Engineer: The target is YdaS, the antitoxin of the YdaST toxin-antitoxin system from Azospirillum.

Target sequence: MSYAFNIIERLGGTRKVARMLGAAASTVQSWKECGEIPAPRQRELLRIAKREALPLQAEDFFKDDEEDPQSGDVGATGQKDPT

Starting nanobody, numbered sequentially along the chain: EVQLQASGGGLVQPGGSLRLSCAASGIIFSRYAFSWYRQAPGKQREVVATIYSGGDTAYQDSVEGRFTISRDMAKNTVYLQMNSLKPEDTAVYFCNAIRFRGNAADYWGQGTQVTVSS

Folding the sequences together gives this model.
Amino acid sequence: MSYAFNIIERLGGTRKVARMLGAAASTVQSWKECGEIPAPRQRELLRIAKREALPLQAEDFFKDDEEDPQSGDVGATGQKDPT
Amino acid sequence: EVQLQASGGGLVQPGGSLRLSCAASGIIFSRYAFSWYRQAPGKQREVVATIYSGGDTAYQDSVEGRFTISRDMAKNTVYLQMNSLKPEDTAVYFCNAIRFRGNAADYWGQGTQVTVSS
């Protein structure tokens, strides 16, 4: 799943994010589908998240194809699923 | 294995204080945002406070000025100092570690009960 999909769902879904931003639900839905949120809206979401104490950070908006090395969680090198 | 172990709950009178702890293992602690959430019976879970990976903090309006989230980077532990407790703070409290980028992860600790009653 893209970062845009994951962020929008974690914030409560398309309609809730649309209300937070004063945007059309179809616009927010298109971001989930294309996998990208416009930069001005990213800044607006960060401001709102800070006000509401939601754990959204600026680095969360990097595209899925901008790989971050495996987080290096202790004991998790090469591990994909702890089951 | 990633584990978030929450503790410190209990029964306290209104106006009292409690300190919750959330010890994290199996992650690079500095890379995550940490939050405390709470869920009262019959209500939706809600975020109470967040400490971001860079150390900045944010609070739900109803607890700002009463609760303080902090962390000890040497002990990989997040704290929630809860002062001036009210009956409406009664809930099960959960710690959460989350990051969306790269290997996105969303880890939850077990709940710890906080009860505020006279």

Analyst: All structures and binding outcomes here are predictions, with no measurements behind them.

Engineer: The first candidate is S35R/Y52H. S35 in CDR1 grazes target P55, while Y52 in CDR2 lies against target K50, P55 and Q57 and hydrogen-bonds to the L54 backbone. What happens?

Analyst: It is predicted to bind more weakly, so the starting design remains the template, the best design so far. No reliable pose emerges. Arginine may crowd the interface, or histidine may fail to replace the tyrosine's contacts.

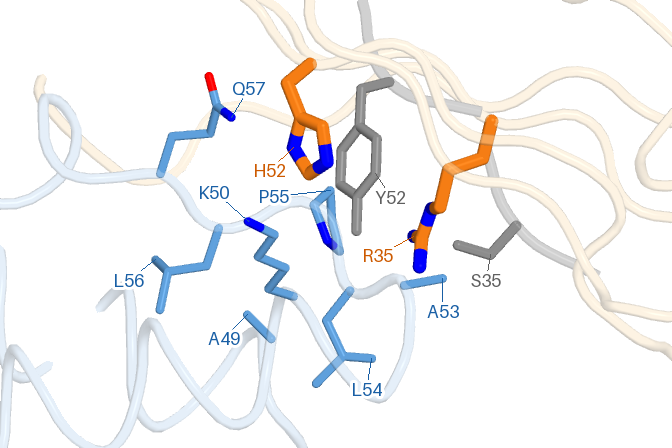
S35R/Y52H is shown near target K50, L54, P55 and Q57, with old side chains gray, new ones orange and target residues blue. These views use one predicted model apiece and draw its polar contacts as dashes; the text follows the consensus of the predictions, so the two can differ.

Engineer: What about S35L alone, at that same light contact with target P55?

Analyst: It ranks worse and also lacks a dependable pose. A charged and a nonpolar replacement have now appeared in weaker candidates, which suggests that space is limited here.

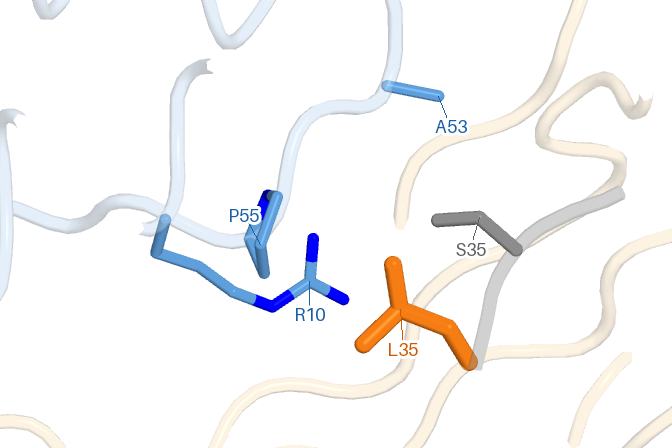
S35L is shown with target R10, A53 and P55.

Engineer: F100 in CDR3 rests against target N6, I7, R10 and D60. How does F100L fare?

Analyst: It outperforms the template in silico and takes its place. Leucine keeps the packing against target R10 and D60. A smaller, more flexible hydrophobic side chain may settle between them more easily than the ring.

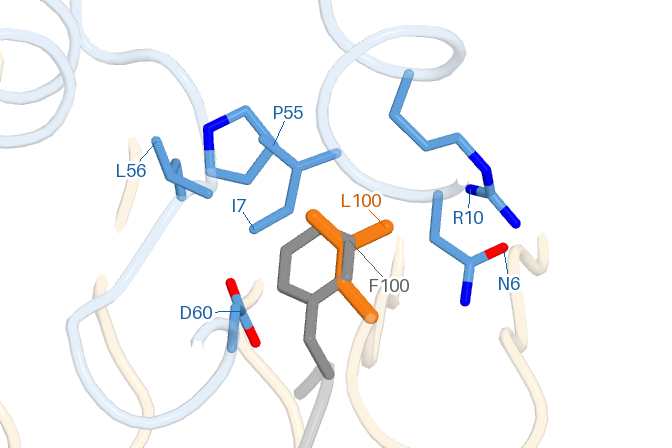
F100L is shown among target N6, I7, R10 and D60.

Engineer: A105 in CDR3 has no lasting contact with the target. What does A105R do?

Analyst: It is expected to enhance affinity and joins F100L in the template. The arginine only brushes target D68, Q70 and D73, but binder R101 gains a salt bridge to target D64, and binder W108 meets target D81 and P82. Positive charge plausibly suits the target's acidic tail.

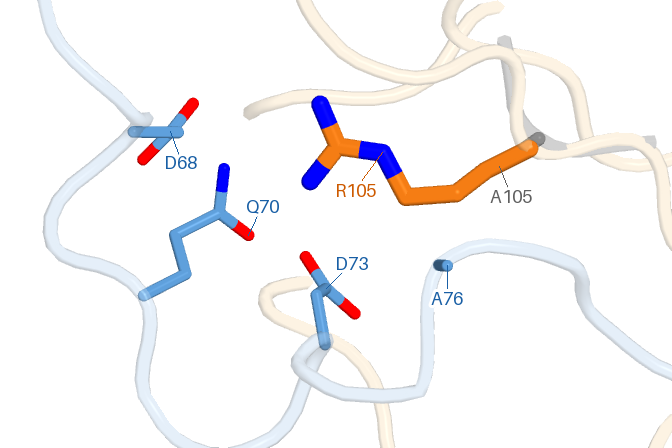
A105R is shown near target D68, Q70 and D73, with the old binder laid onto the new pose.

Engineer: And Y32T/N103R? Y32 in CDR1 hydrogen-bonds to target D73, and N103 in CDR3 has no consistent partner.

Analyst: That pair ranks far worse. T32 loses touch with the target, and R103 merely skims target M1 and T83. The pose moves, breaking the hydrogen bonds from binder Y37 and N96 to target R10 and from binder S53 to target E59. Those losses may explain the drop, though either mutation could be responsible.

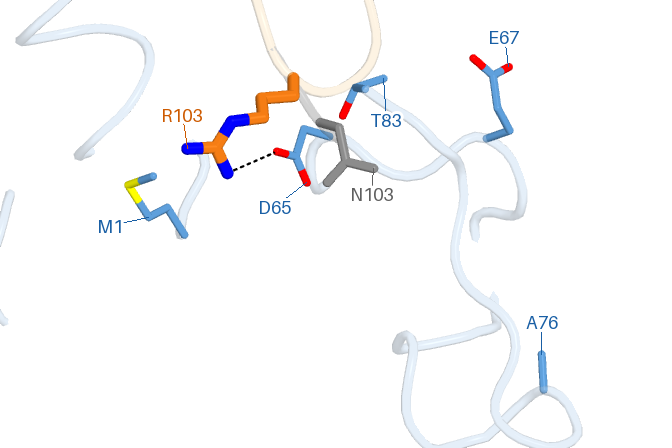
N103R is shown with target M1, D65, E67 and T83.

Engineer: D106 in CDR3 leans on target R10 and forms a salt bridge with it. What follows from D106K?

Analyst: Binding is predicted to diminish sharply, and no pose is trustworthy. The likely cause is that lysine replaces an attraction to target R10 with repulsion.

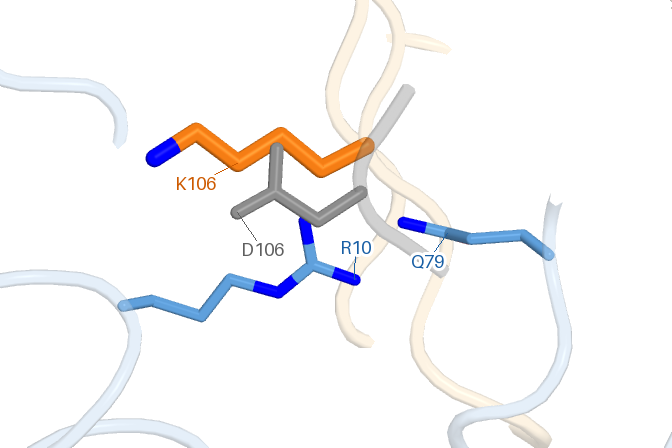
D106K is shown with target R10 and Q79.

Engineer: Next is S53R/A58V in CDR2. S53 hydrogen-bonds to target Q57 and E59, and A58 sits against target K50 and A53.

Analyst: It underperforms badly in silico, without a convincing pose. Arginine could disrupt the serine's short hydrogen bonds despite the acidic residues nearby, or valine could crowd a close contact. The effects cannot be separated.

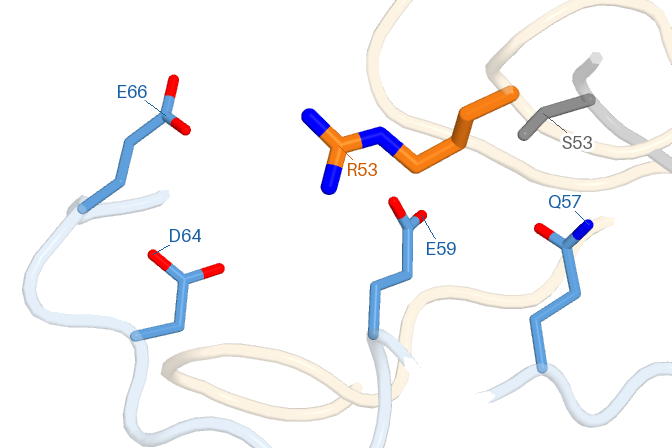
S53R is shown near target Q57, E59, D64 and E66.

Engineer: A104 in CDR3 contacts target N6. Does A104L change anything?

Analyst: Predicted binding is about the same, so the template keeps alanine. Leucine still contacts target N6, and binder L100 joins it there. Hydrogen bonds to target E59 and D60 and packing against D81 disappear, so gains and losses may cancel.

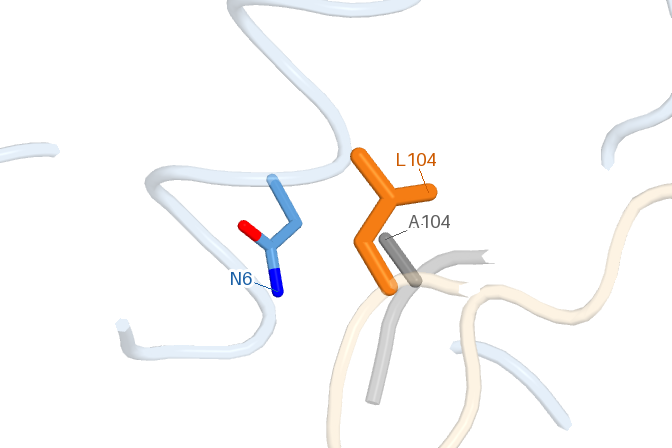
A104L is shown beside target N6.

Engineer: How about S53T, at the serine that bonds to target Q57 and E59?

Analyst: It ranks level with the template and is not kept. Threonine retains a hydroxyl and those hydrogen bonds, which probably explains the tolerance. It adds packing against target Q57, while contacts elsewhere lapse, including binder Y52 against target K50.

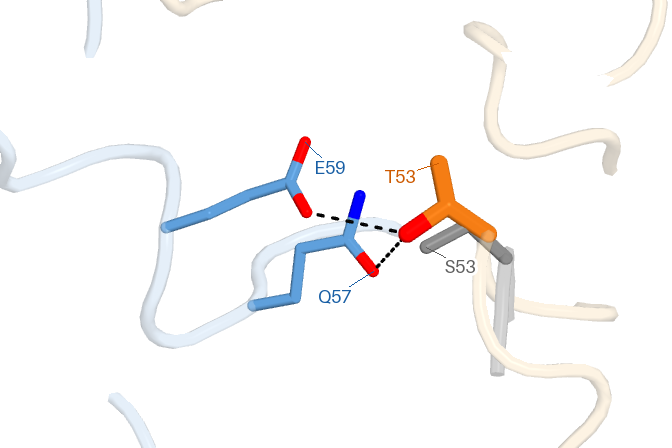
S53T is shown with target Q57 and E59.

Engineer: R101 in CDR3 lies against target E59, F62 and D64, with a salt bridge to D64. What is the result of R101N?

Analyst: It is expected to reduce affinity. Asparagine contacts target E59 and D60 but gives up F62 and the salt bridge, apparently without enough in return.

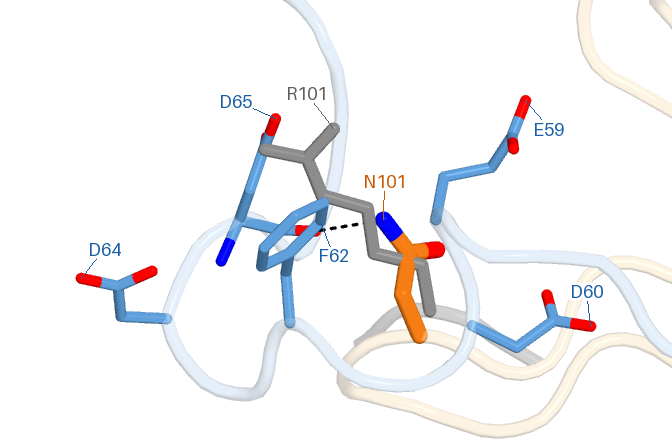
R101N is shown among target E59, D60, F62 and D64.

Engineer: T57 in CDR2 only just reaches target K50. What about T57E?

Analyst: Predicted affinity hardly moves, and the template stands. Glutamate stays at the fringe of target K50 and forms no salt bridge, so an opposite charge in the vicinity seems insufficient.

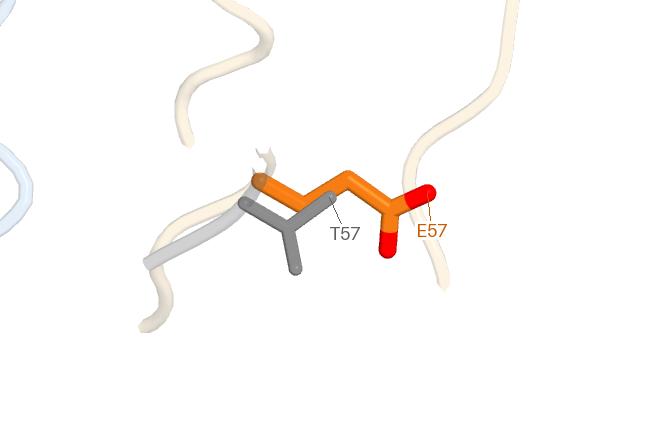
T57E is shown with no target residue close enough to draw.

Engineer: And Y59V, where the CDR2 tyrosine brushes target R51 and A53?

Analyst: It performs much like the template in silico and is left out. Valine keeps a faint contact with target A53, and binder S53 loses its bond to target E59. The ring appears to contribute little.

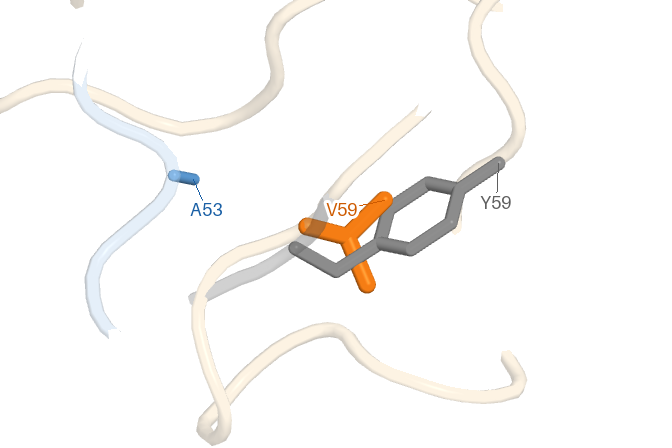
Y59V is shown beside target A53.

Engineer: T50 in CDR2 hydrogen-bonds to the backbone of target A53 and presses against P55. How does T50E do?

Analyst: It is predicted to bind far more weakly, with no reliable placement on the target. Glutamate is longer and cannot donate a hydrogen bond as threonine does, and its charge probably fits poorly against this largely nonpolar stretch.

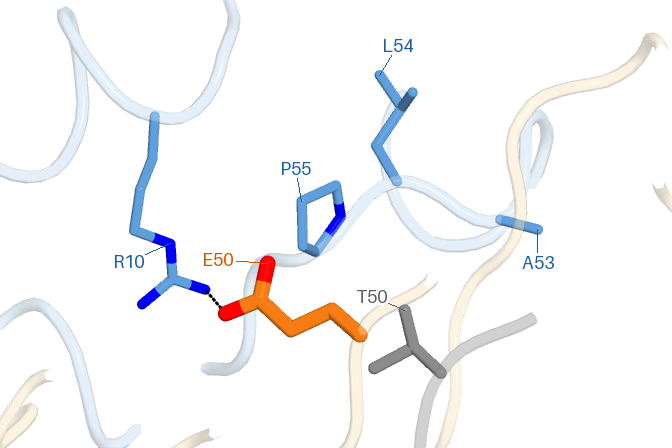
T50E is shown with target R10, A53, L54 and P55.

Engineer: Back at A104, which touches target N6, what does A104G give?

Analyst: A far worse ranking. Glycine scarcely reaches target N6. The binder also loses the Y37 bond to target R10, the L100 contact with target I7 and the R101 salt bridge to target D64. Since leucine is tolerated, having a side chain here may help hold the loop in shape.

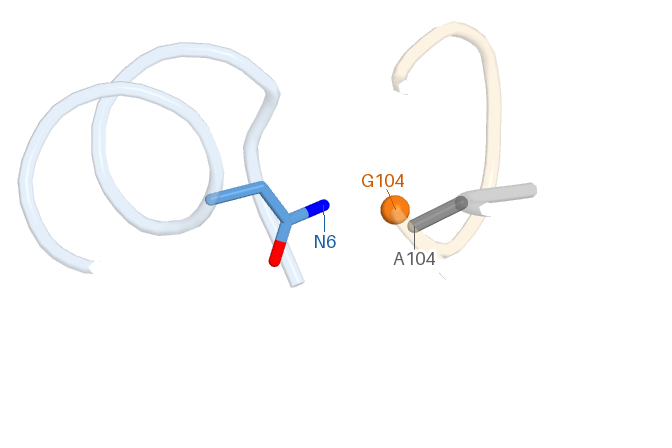
A104G is shown beside target N6.

Engineer: Its neighbor N103 has no stable partner on the target. What about N103A?

Analyst: Expected affinity is essentially unchanged, so asparagine stays. Alanine grazes target N6 and D65. Binder W108 leaves target D81 and P82 at no evident cost, suggesting those contacts matter little.

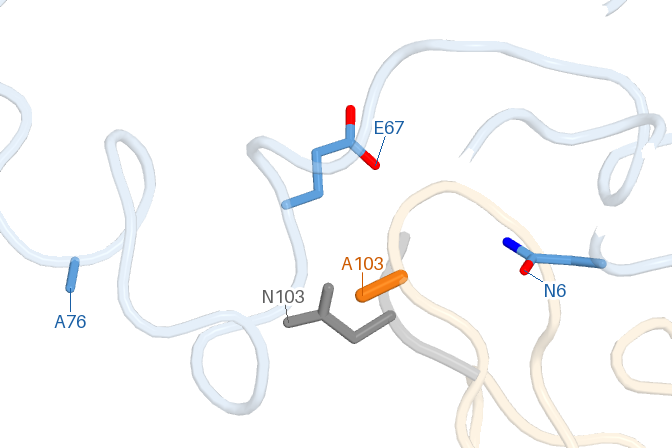
N103A is shown with target N6, E67 and A76.

Engineer: Now consider I98V/L100F in CDR3. I98 rests on target R10 and P55. In the current template, L100 contacts target I7, R10 and D60, and its backbone bonds to D60.

Analyst: This candidate underperforms by a wide margin in silico. The pose shifts, and V98 keeps target P55 but loses R10, while F100 retains the leucine's contacts and adds target N6. Restoring phenylalanine undoes an earlier gain, and the shorter valine may add to the cost.

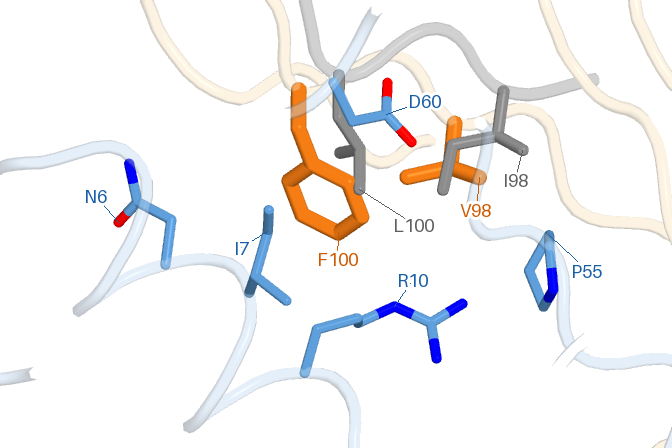
I98V/L100F is shown among target N6, I7, R10, P55 and D60.

Engineer: What about I98L/R101G? I98 touches target R10 and P55, while R101 contacts target E59 and F62 and pairs with D64.

Analyst: It is predicted to bind more tightly and becomes the template. L98 keeps the isoleucine's partners, and the G101 backbone hydrogen-bonds to target N6 and the D60 backbone. The pose changes, bringing binder I27 against target D68 and binder I28 against target E66 and E67, while binder W108 leaves the tail. Glycine may permit a loop shape that makes up for the lost salt bridge, but neither mutation is tested alone.

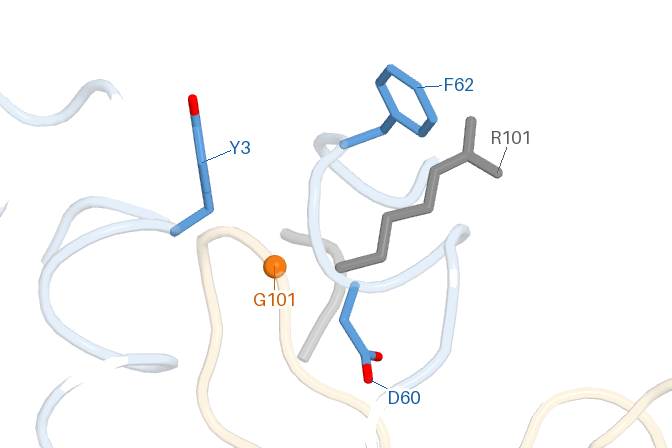
R101G is shown near target Y3, D60 and F62, with the old binder laid onto the new pose.

Engineer: T50 still bonds to the target's A53 backbone and touches P55. How does T50Y fare?

Analyst: It is expected to reduce affinity greatly, and no credible pose remains. Tyrosine has a hydroxyl, but on a much bulkier side chain. Together with T50E, this suggests a tight site suited to a small hydrogen-bond donor.

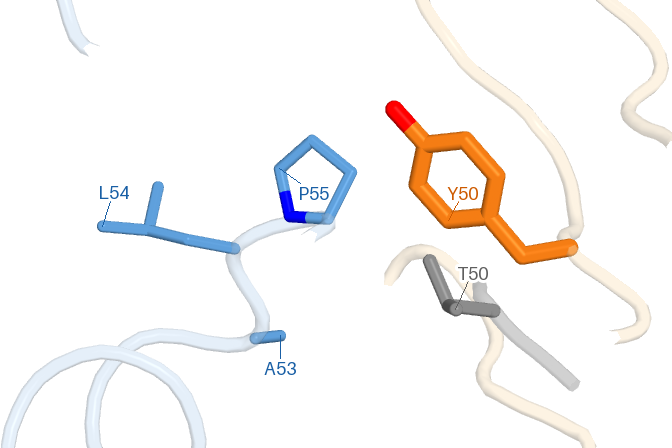
T50Y is shown with target A53, L54 and P55.

Engineer: Which design is best overall?

Analyst: The one carrying I98L/F100L/R101G/A105R, all in CDR3. It ranks far better than the start, and its interface is predicted with confidence.

Final sequence: EVQLQASGGGLVQPGGSLRLSCAASGIIFSRYAFSWYRQAPGKQREVVATIYSGGDTAYQDSVEGRFTISRDMAKNTVYLQMNSLKPEDTAVYFCNALRLGGNARDYWGQGTQVTVSS

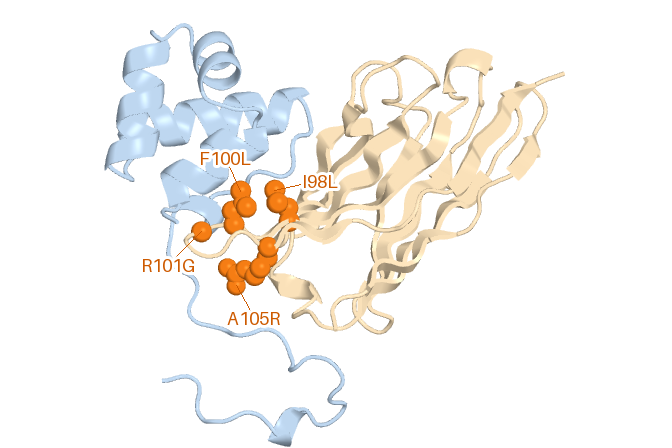
The final complex is shown with the target pale blue, the binder pale orange and side chains that differ from the start as orange spheres.

Engineer: So what does this target want from a binder?

Analyst: The predictions favor surrounding target R10 with an acidic side chain at binder position 106, hydrogen bonds from Y37 and N96, and leucines at 98 and 100. Nearby, they favor a side chain at binder 104 against target N6. Glycine at binder 101 offers backbone hydrogen bonds, though its benefit is seen only alongside L98.

Along target K50 to Q57, the favored binder keeps V47, Y52 and A58 for packing, small hydroxyl side chains at 50 and 53, and D56 for a salt bridge. The target's acidic tail appears to welcome positive charge: in the final model, binder R99 and R105 pair with target D64, and binder R31 with target E66, while binder I27, I28 and Y32 meet target D68.

The predictions argue against bulk at binder 35 or 50, lysine at 106, glycine at 104, asparagine at 101 and a return to phenylalanine at 100.